# Comparing minibinder designs against a DUF86 domain-containing protein

The target is a DUF86 domain-containing protein from Mycobacteriales.

Target sequence: MMTIDAGRRASSYKPATLDKFLAAPIIQDAVCMRLQEMGENLSKIRRNFPDYFQRVHSGSWNKLIGLRNIISHGYGEVDMEIVWEILEEHLDALITELEKLVAD

Starting binder sequence: SYVERRMRIIHGVKPMMLDIAQTIKENGDPNAKKIESIVKEAFKVQNRELAILDEGGKDIEALAKVQKELREVNSRFLNAVFGPN

Predicted structure:
């Protein structure tokens, strides 16, 4: 599933520390692009396959759609400390939840 | 400048938090009221940082304190949005 692959790529870009992440605009851009791709793919599934989305709909899907809103909107400068906390604390669990949903 | 950058970030985060809270409410998520409460708390902390920044950001001790509070409320927001159900 392309959404899981995008999440794995974003996780793989994570540097060892917040300071390295804040100093690396190319990595920041790559992470944000993969997270945005994740959210866009889930939005397409919701829009194009509403019966499938309803069957698998849970807090997990709303979390990933919310992730897209954090990354892909024009609300001003993106807070990379928030992006970092998503990478460090939340992304791997979201990927695991998606893997479980696909296995069903 | 640092002050200008901090103000731009805060002004971007506020509408982002509100939009996420409204989307979760519209989707019927059981955490919607909890997230709305956290967003209201976040706005209070953000407004306190903005007040310090509007005075030039020269009260370094107050700025550091409010930024620590903001990191804590941001973490609670992310845990409520992305944490386990």
């Amino acid at each position: 599933m392309m959404t899981i692959d995008a999440g794995r790529r974003a996780s793989s870009y994570k540097p060892a520390t917040l300071d390295k992440f804040l100093a690396a605009p190319i990595i920041q851009d790559a992470v944000c692009m993969r997270l945005q791709e994740m959210g866009e793919n889930l939005s397409k599934i919701r829009r194009n396959f509403p019966d499938y989305f309803q069957r698998v709909h849970s807090g997990s899907w709303n979390k990933l759609i919310g992730l897209r809103n954090i990354i892909s909107h024009g609300y001003g400068e993106v807070d990379m400390e928030i992006v970092w906390e998503i990478l460090e604390e939340h992304l791997d669990a979201l990927i695991t939840e998606l893997e479980k949903l696909v296995a069903d | 400048s640092y002050v200008e950058r901090r103000m731009r970030i805060i002004h971007g985060v506020k509408p982002m938090m509100l939009d996420i809270a409204q989307t979760i409410k519209e989707n019927g998520d059981p955490n919607a009221k909890k997230i709305e409460s956290i967003v209201k708390e976040a706005f209070k902390v953000q407004n306190r940082e903005l007040a310090i920044l509007d005075e030039g950001g020269k009260d370094i001790e107050a700025l550091a304190k409010v930024q620590k509070e903001l990191r804590e409320v941001n973490s609670r927001f992310l845990n409520a949005v992305f944490g386990p159900n």

All structures and outcomes here are computed predictions, and real binding may differ.

## Design 1: F82R

Would swapping the starting binder for the F82R variant improve our predicted hit?

Result: No, a large predicted setback. The binder's F82, on helix 3, rests against the target's K63, L67, I70, I86 and H90. With arginine there, the binder cannot be placed reliably, probably because a charged group suits this largely nonpolar pocket poorly. The starting design remains the current lead.

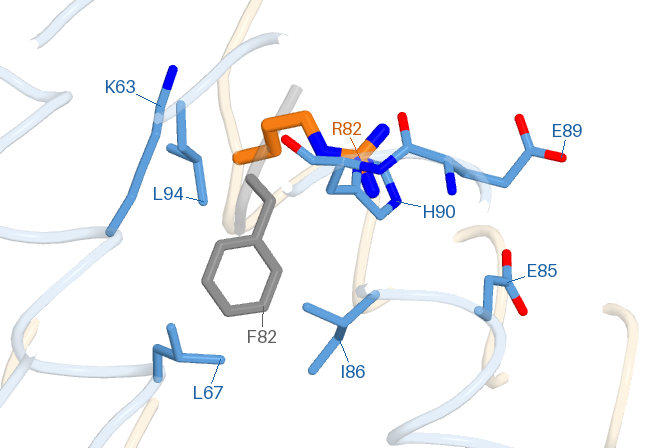
F82R overlaid on the earlier pose near target K63, L67, I86 and H90, with the old side chain gray, the new one orange and target residues blue. Here and below, any dashes link polar atoms that lie close in one sampled model; only those that persist from model to model count as bonds in the text.

## Design 2: N27D

Is the N27D variant predicted to be the better binder?

Result: Yes, predicted better. On binder helix 1, N27 hydrogen-bonds to the target's N62, whereas D27 bonds to the target's W61. Aspartate is about the same size as asparagine but a stronger hydrogen-bond acceptor, which may favor the new pairing. N27D is carried forward in the current lead.

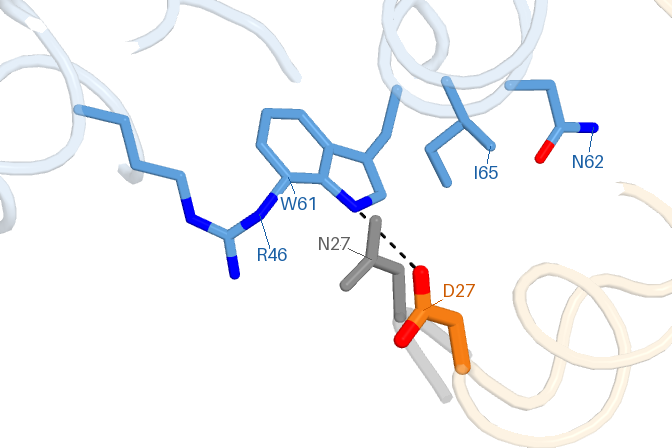
N27D with target residues R46, W61, N62 and I65.

## Design 3: N74L

Would N74L be expected to disrupt binding?

Result: Yes, predicted binding is severely disrupted. N74, on binder helix 3, lies against the target's I82. Leucine might seem a natural partner for isoleucine, yet the variant has no dependable binding arrangement. The contacts don't explain why, and the edit is dropped.

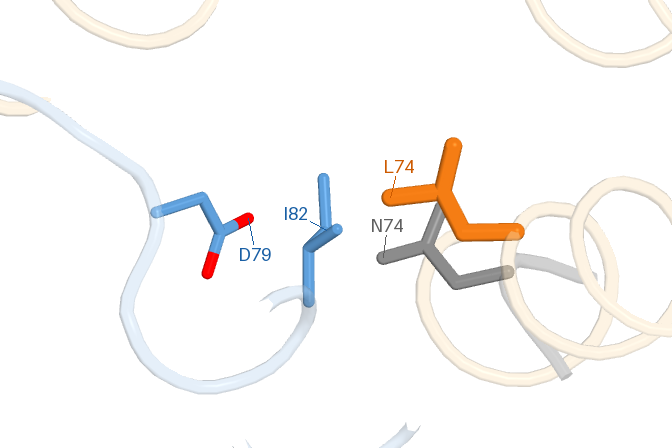
N74L beside the target's D79 and I82.

## Design 4: F82D

How is predicted binding affected by F82D?

Result: Very negatively. In the current lead, the binder's F82 fits among target K63, G66, L67, I70, I86 and H90. Aspartate yields no convincing complex. It is short and charged, so it would probably leave the pocket underfilled while being costly to pull out of water. F82 stays.

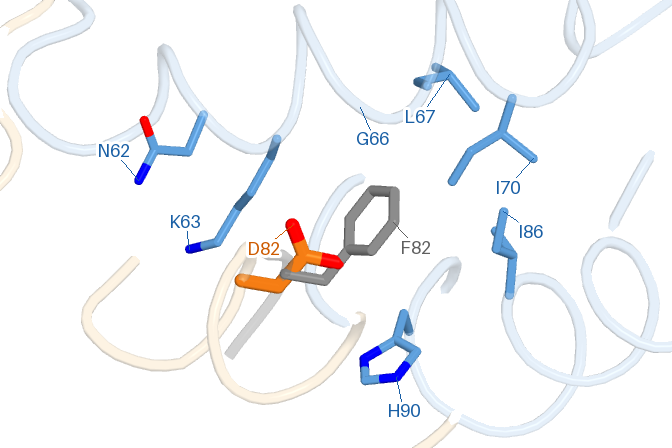
F82D overlaid on the earlier pose, among target residues including K63, L67, I70 and I86.

## Design 5: R5N

Does R5N make the modelled association less stable?

Result: Yes, the modelled association becomes less stable. R5, early in binder helix 1, only grazes the target's E77, and N5 makes no lasting contact. Nearby, binder R8 trades its salt bridge with E77 for simple packing. Binder P15 also loses target Y75, although binder D19 gains a hydrogen bond to target H73. R5's positive charge may help hold this end of the helix near E77, and the lead retains it.

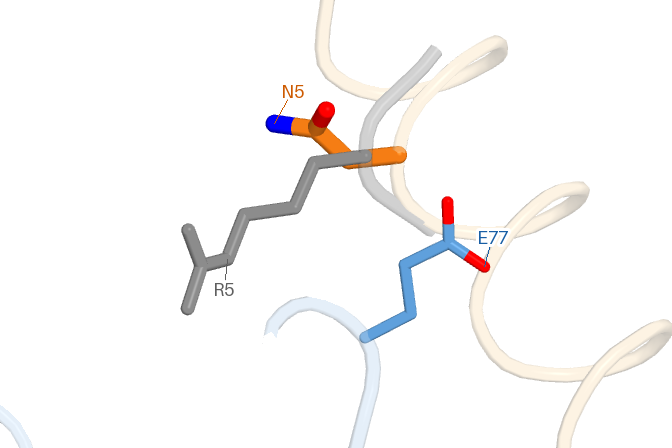
R5N next to the target's E77.

## Design 6: F82S

Would replacing the current lead with the F82S variant improve predicted binding?

Result: No, a major predicted setback. Serine removes the binder ring that spans the pocket around target L67, I70 and I86, and the binder's placement becomes uncertain. Serine is neutral, which suggests that charge is not the only hazard here and that nonpolar bulk matters too. The lead is unchanged.

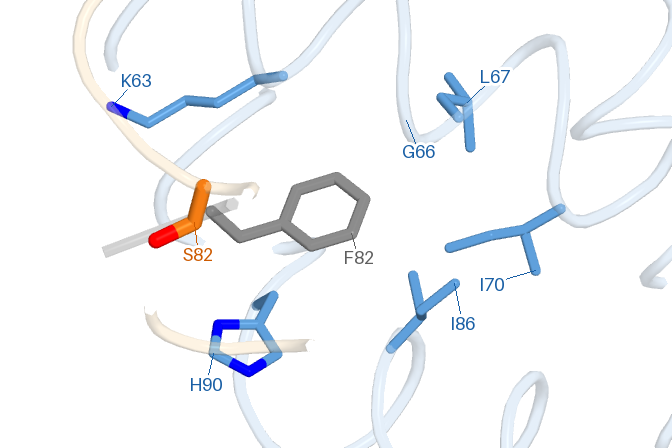
F82S superimposed on the earlier pose, with target K63, G66, L67, I70, I86 and H90.

## Design 7: F82L

Is the F82L variant predicted to bind better than the current lead?

Result: No, predicted worse. The binder's L82 still touches target K63, L67, I86 and H90 but misses G66 and I70, and binder I20 also loses target G66. The penalty is milder than with arginine, aspartate or serine. Leucine seems to offer suitable chemistry without the ring's reach, so F82 is kept.

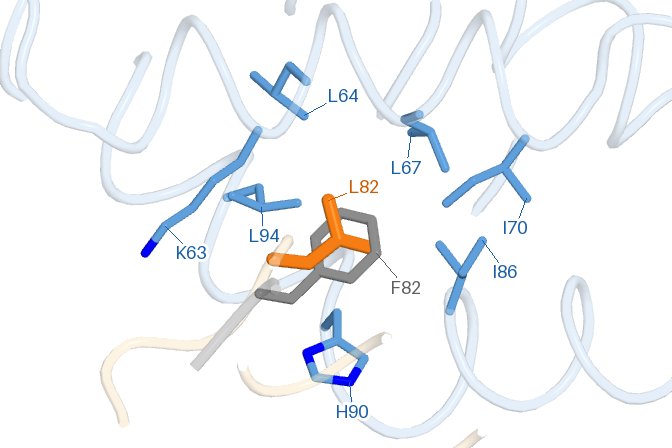
F82L among target residues including K63, L67, I70, I86 and H90.

## Design 8: N74V

Would N74V disrupt the predicted binding?

Result: Yes, predicted binding is badly disrupted. Where the binder's N74 leans on the target's I82, valine leaves no reliably docked structure. Valine's branching near the backbone is unfavorable in helices, but helix-friendly leucine fares badly too. A preference for a polar side chain would fit both results, though the contacts do not establish it. N74 stays.

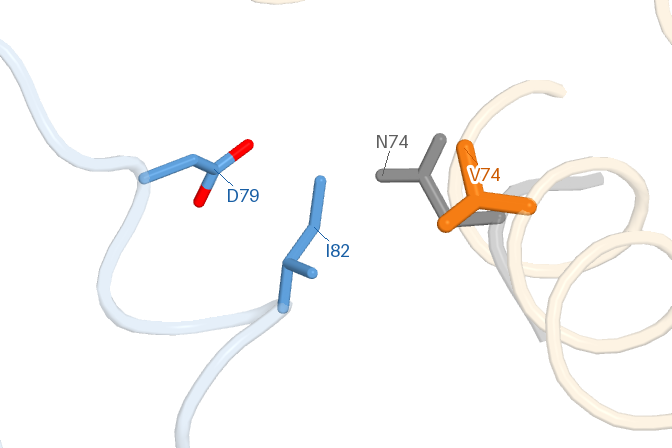
N74V with target residues D79 and I82.

## Design 9: L78A

What does L78A do to predicted binding?

Result: It weakens predicted binding greatly. L78 sits one turn from F82 on binder helix 3, against target I82, E85 and I86. Alanine reaches only E85. Binder V13 and I20 also lose target I82 and G66, respectively, while binder R71 gains contact with target E81. Uncovering the target's isoleucines is the likely cost, and the lead keeps L78.

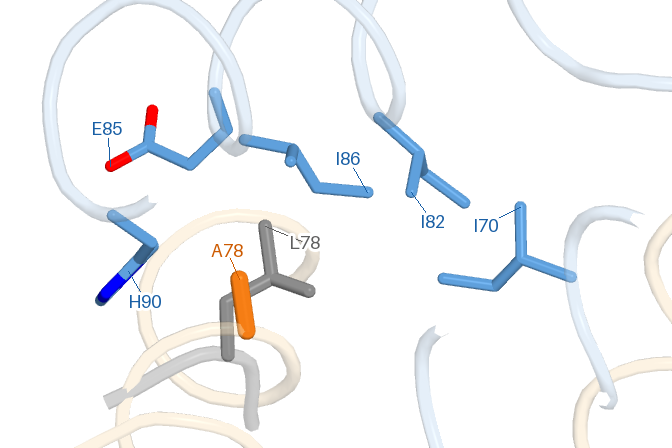
L78A facing target I70, I82, E85, I86 and H90.

## Design 10: F82H

Is F82H expected to make the complex less stable?

Result: Yes, far less stable in the prediction. Histidine keeps a flat ring at binder position 82, yet no trustworthy complex emerges. Its ring is smaller and more polar than phenylalanine's, so it probably makes a poor partner for the target's L67, I70 and I86. The current lead stands.

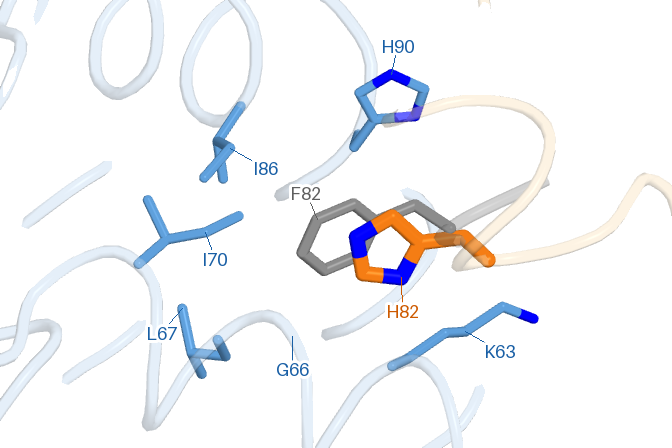
F82H laid over the earlier pose, with target K63, G66, L67, I70, I86 and H90.

## Design 11: D29L

Would switching to the D29L variant give us a better predicted hit?

Result: No, a predicted setback. D29, in a binder loop, hydrogen-bonds to target N62, while leucine rests on target W61 instead. Elsewhere, binder D19 and the P30 backbone gain hydrogen bonds to target H73 and N62, respectively, and binder I24 meets target I65. However, binder R8 loses its salt bridge to target E77, and binder P15 leaves target Y75. The losses apparently outweigh the gains, so D29 stays.

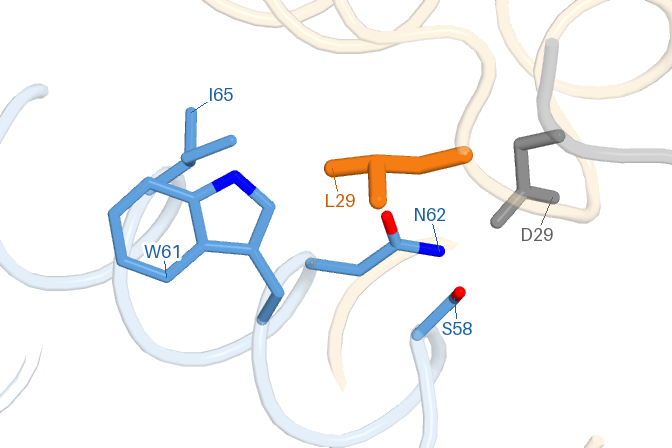
D29L near target S58, W61, N62 and I65.

## Design 12: R8Y

Does the prediction make the R8Y variant the better binder?

Result: No, predicted far worse. R8, on binder helix 1, forms a salt bridge with the target's E77. With tyrosine, the binder finds no well-defined position. A rigid, neutral ring is probably a poor substitute for a flexible positive side chain beside this acidic target loop. The edit is set aside.

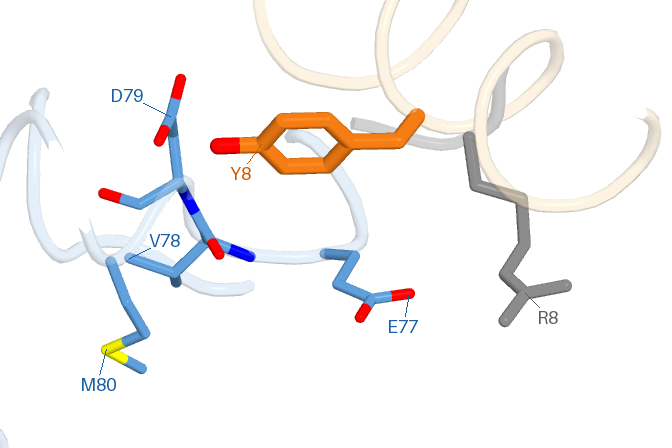
R8Y overlaid on the earlier pose beside target E77, V78, D79 and M80.

## Design 13: D27S

Is D27S predicted to disrupt binding?

Result: Yes, predicted binding suffers. The binder's S27 gives up aspartate's hydrogen bond to target W61 for one to target N62, and binder D19 gains one to target H73. Serine thus echoes the starting asparagine, suggesting that a bond to N62 alone is worth less than what aspartate offers. The lead keeps D27.

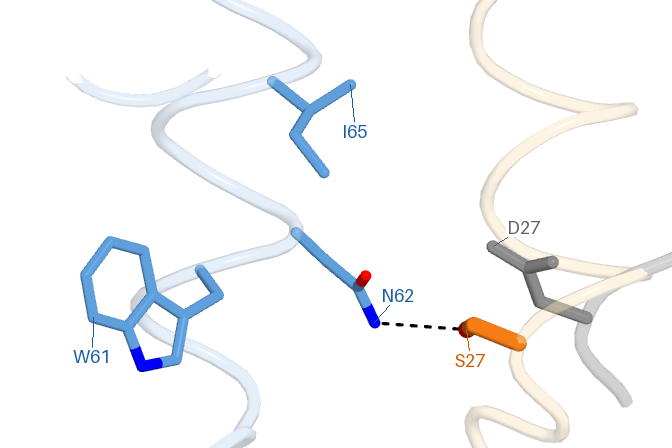
D27S with target residues W61, N62 and I65.

## Design 14: L70R

How is modelled binding affected by L70R?

Result: Positively. L70, on binder helix 3, has no consistent contact with the target, whereas R70 forms a salt bridge with the target's E81. Arginine's length and charge probably let it add an interaction without sacrificing one. L70R joins N27D in the current lead.

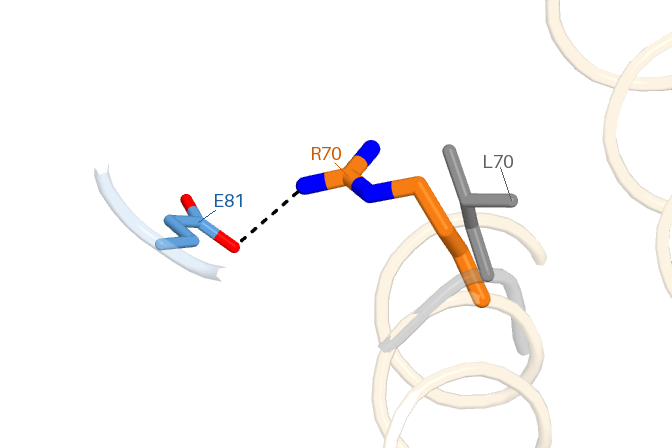
L70R and the target's E81.

## Design 15: P15L

Does P15L destabilize the predicted association?

Result: Yes, the predicted association is less stable. P15, in binder helix 1, sits against the target's Y75, while leucine merely brushes the target's H73. Replacing proline often helps a helix, but here its compact ring, or the local helix shape it imposes, may suit the tyrosine. P15 is retained.

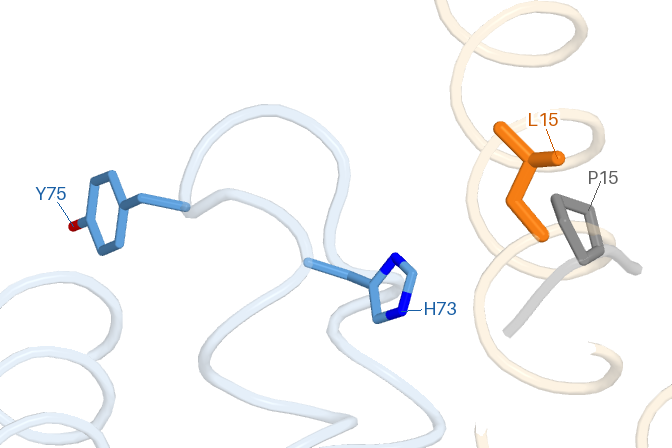
P15L beside target H73 and Y75.

## Design 16: R8M

Would trading the current lead for the R8M variant improve predicted binding?

Result: No, a predicted step back. Methionine touches target D79 but forfeits arginine's salt bridge to target E77. Binder I9 loses target E77 and D79, and binder V13 loses target I82, although binder F82 picks up target L94. Together with R8Y, this suggests that positive charge matters here, with flexible methionine easier to accommodate than tyrosine. R8 stays.

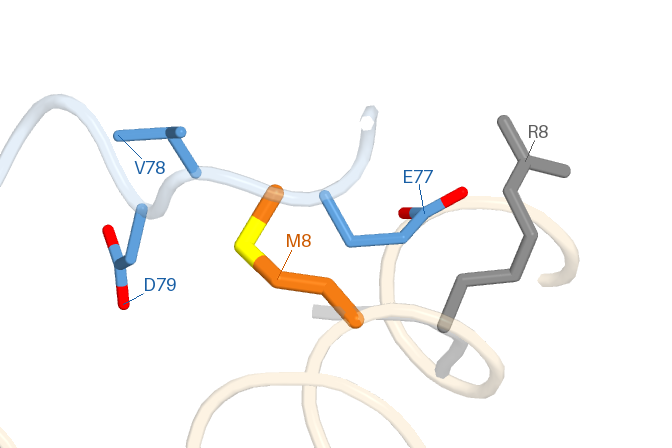
R8M near target E77, V78 and D79.

## Design 17: I24F

Is the I24F variant expected to be the stronger binder?

Result: Yes, predicted stronger. On binder helix 1, both I24 and F24 lie against the target's N62. The new contact appears elsewhere, between binder L78 and target H90. The larger ring may adjust how the helices sit on the target, though the contacts leave the cause uncertain. The current lead now carries I24F/N27D/L70R.

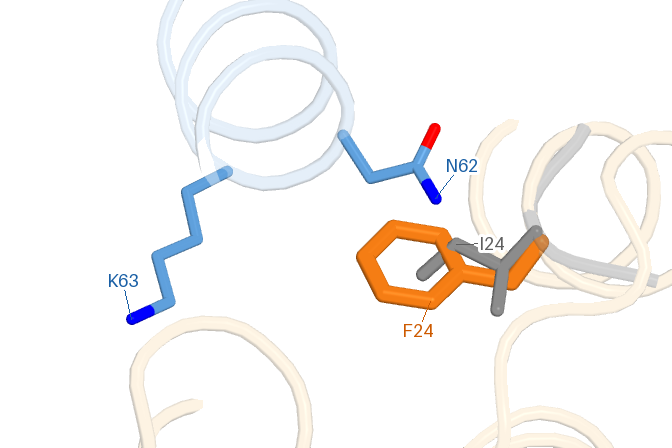
I24F with target residues N62 and K63.

## Design 18: D27L

Would D27L disturb binding in the prediction?

Result: No, predicted binding looks about the same. In the current lead, binder D27 now rests against target N62 rather than bonding to W61, and leucine does likewise. Binder F24 gains target G66, while binder M16 shifts from target Y75 to H73. Negative charge at position 27 seems dispensable in this setting, but with no clear gain the lead keeps D27.

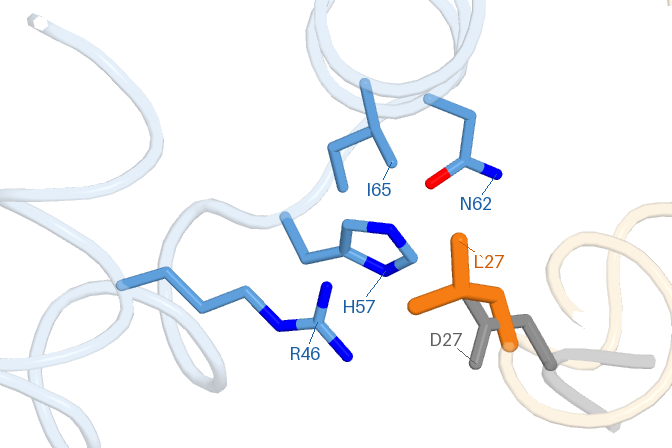
D27L among target R46, H57, N62 and I65.

## Design 19: D27H

How does predicted binding respond to D27H?

Result: It improves. The binder's H27 preserves aspartate's packing against target N62 and adds a hydrogen bond to it, while binder F82 gains target L94. Histidine's polar ring may help by packing and bonding at once, where the other residues tried here do one or the other. The edit is carried forward.

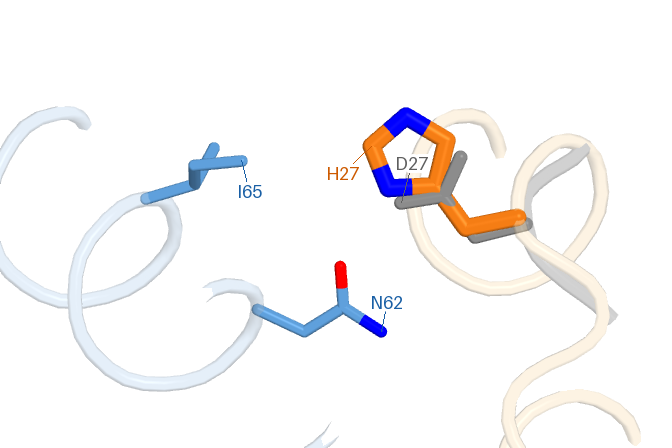
D27H beside target N62 and I65.

## The resulting design: I24F/N27H/L70R

The best design overall differs from the start by I24F/N27H/L70R. It is predicted to be a far better binder, with a confidently modelled interface.

Final binder sequence: SYVERRMRIIHGVKPMMLDIAQTFKEHGDPNAKKIESIVKEAFKVQNRELAILDEGGKDIEALAKVQKERREVNSRFLNAVFGPN

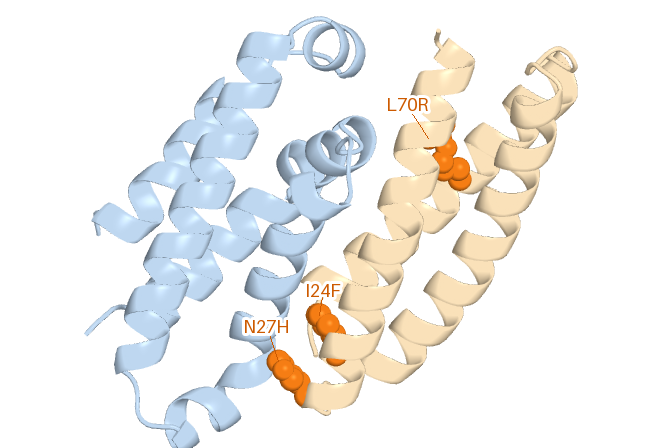
The whole complex, with the target pale blue, the binder pale orange and the I24F/N27H/L70R side chains as orange spheres.

## What this target wants from a binder

The predictions favor large nonpolar side chains on binder helix 3. F82 fills the pocket around target L67, I70, I86 and H90, and L78 covers target I82 and I86. At binder position 82, leucine is worse and every polar or charged replacement tried is far worse. Alanine at 78 is also very costly.

Near the target's acidic residues, the predictions favor arginine: binder R5 and R8 by target E77, and binder R70 by target E81. Around target N62, they favor phenylalanine at binder position 24, histidine at 27 for both packing and hydrogen bonding, and aspartate at 29.

Beyond shrinking the nonpolar anchors or neutralizing those arginines, the predictions argue against adding hydrophobic residues indiscriminately. Leucine does worse than the binder's P15, which rests on target Y75, and worse than its hydrogen-bonding D29. Both leucine and valine do far worse than the binder's N74, even beside a nonpolar target residue.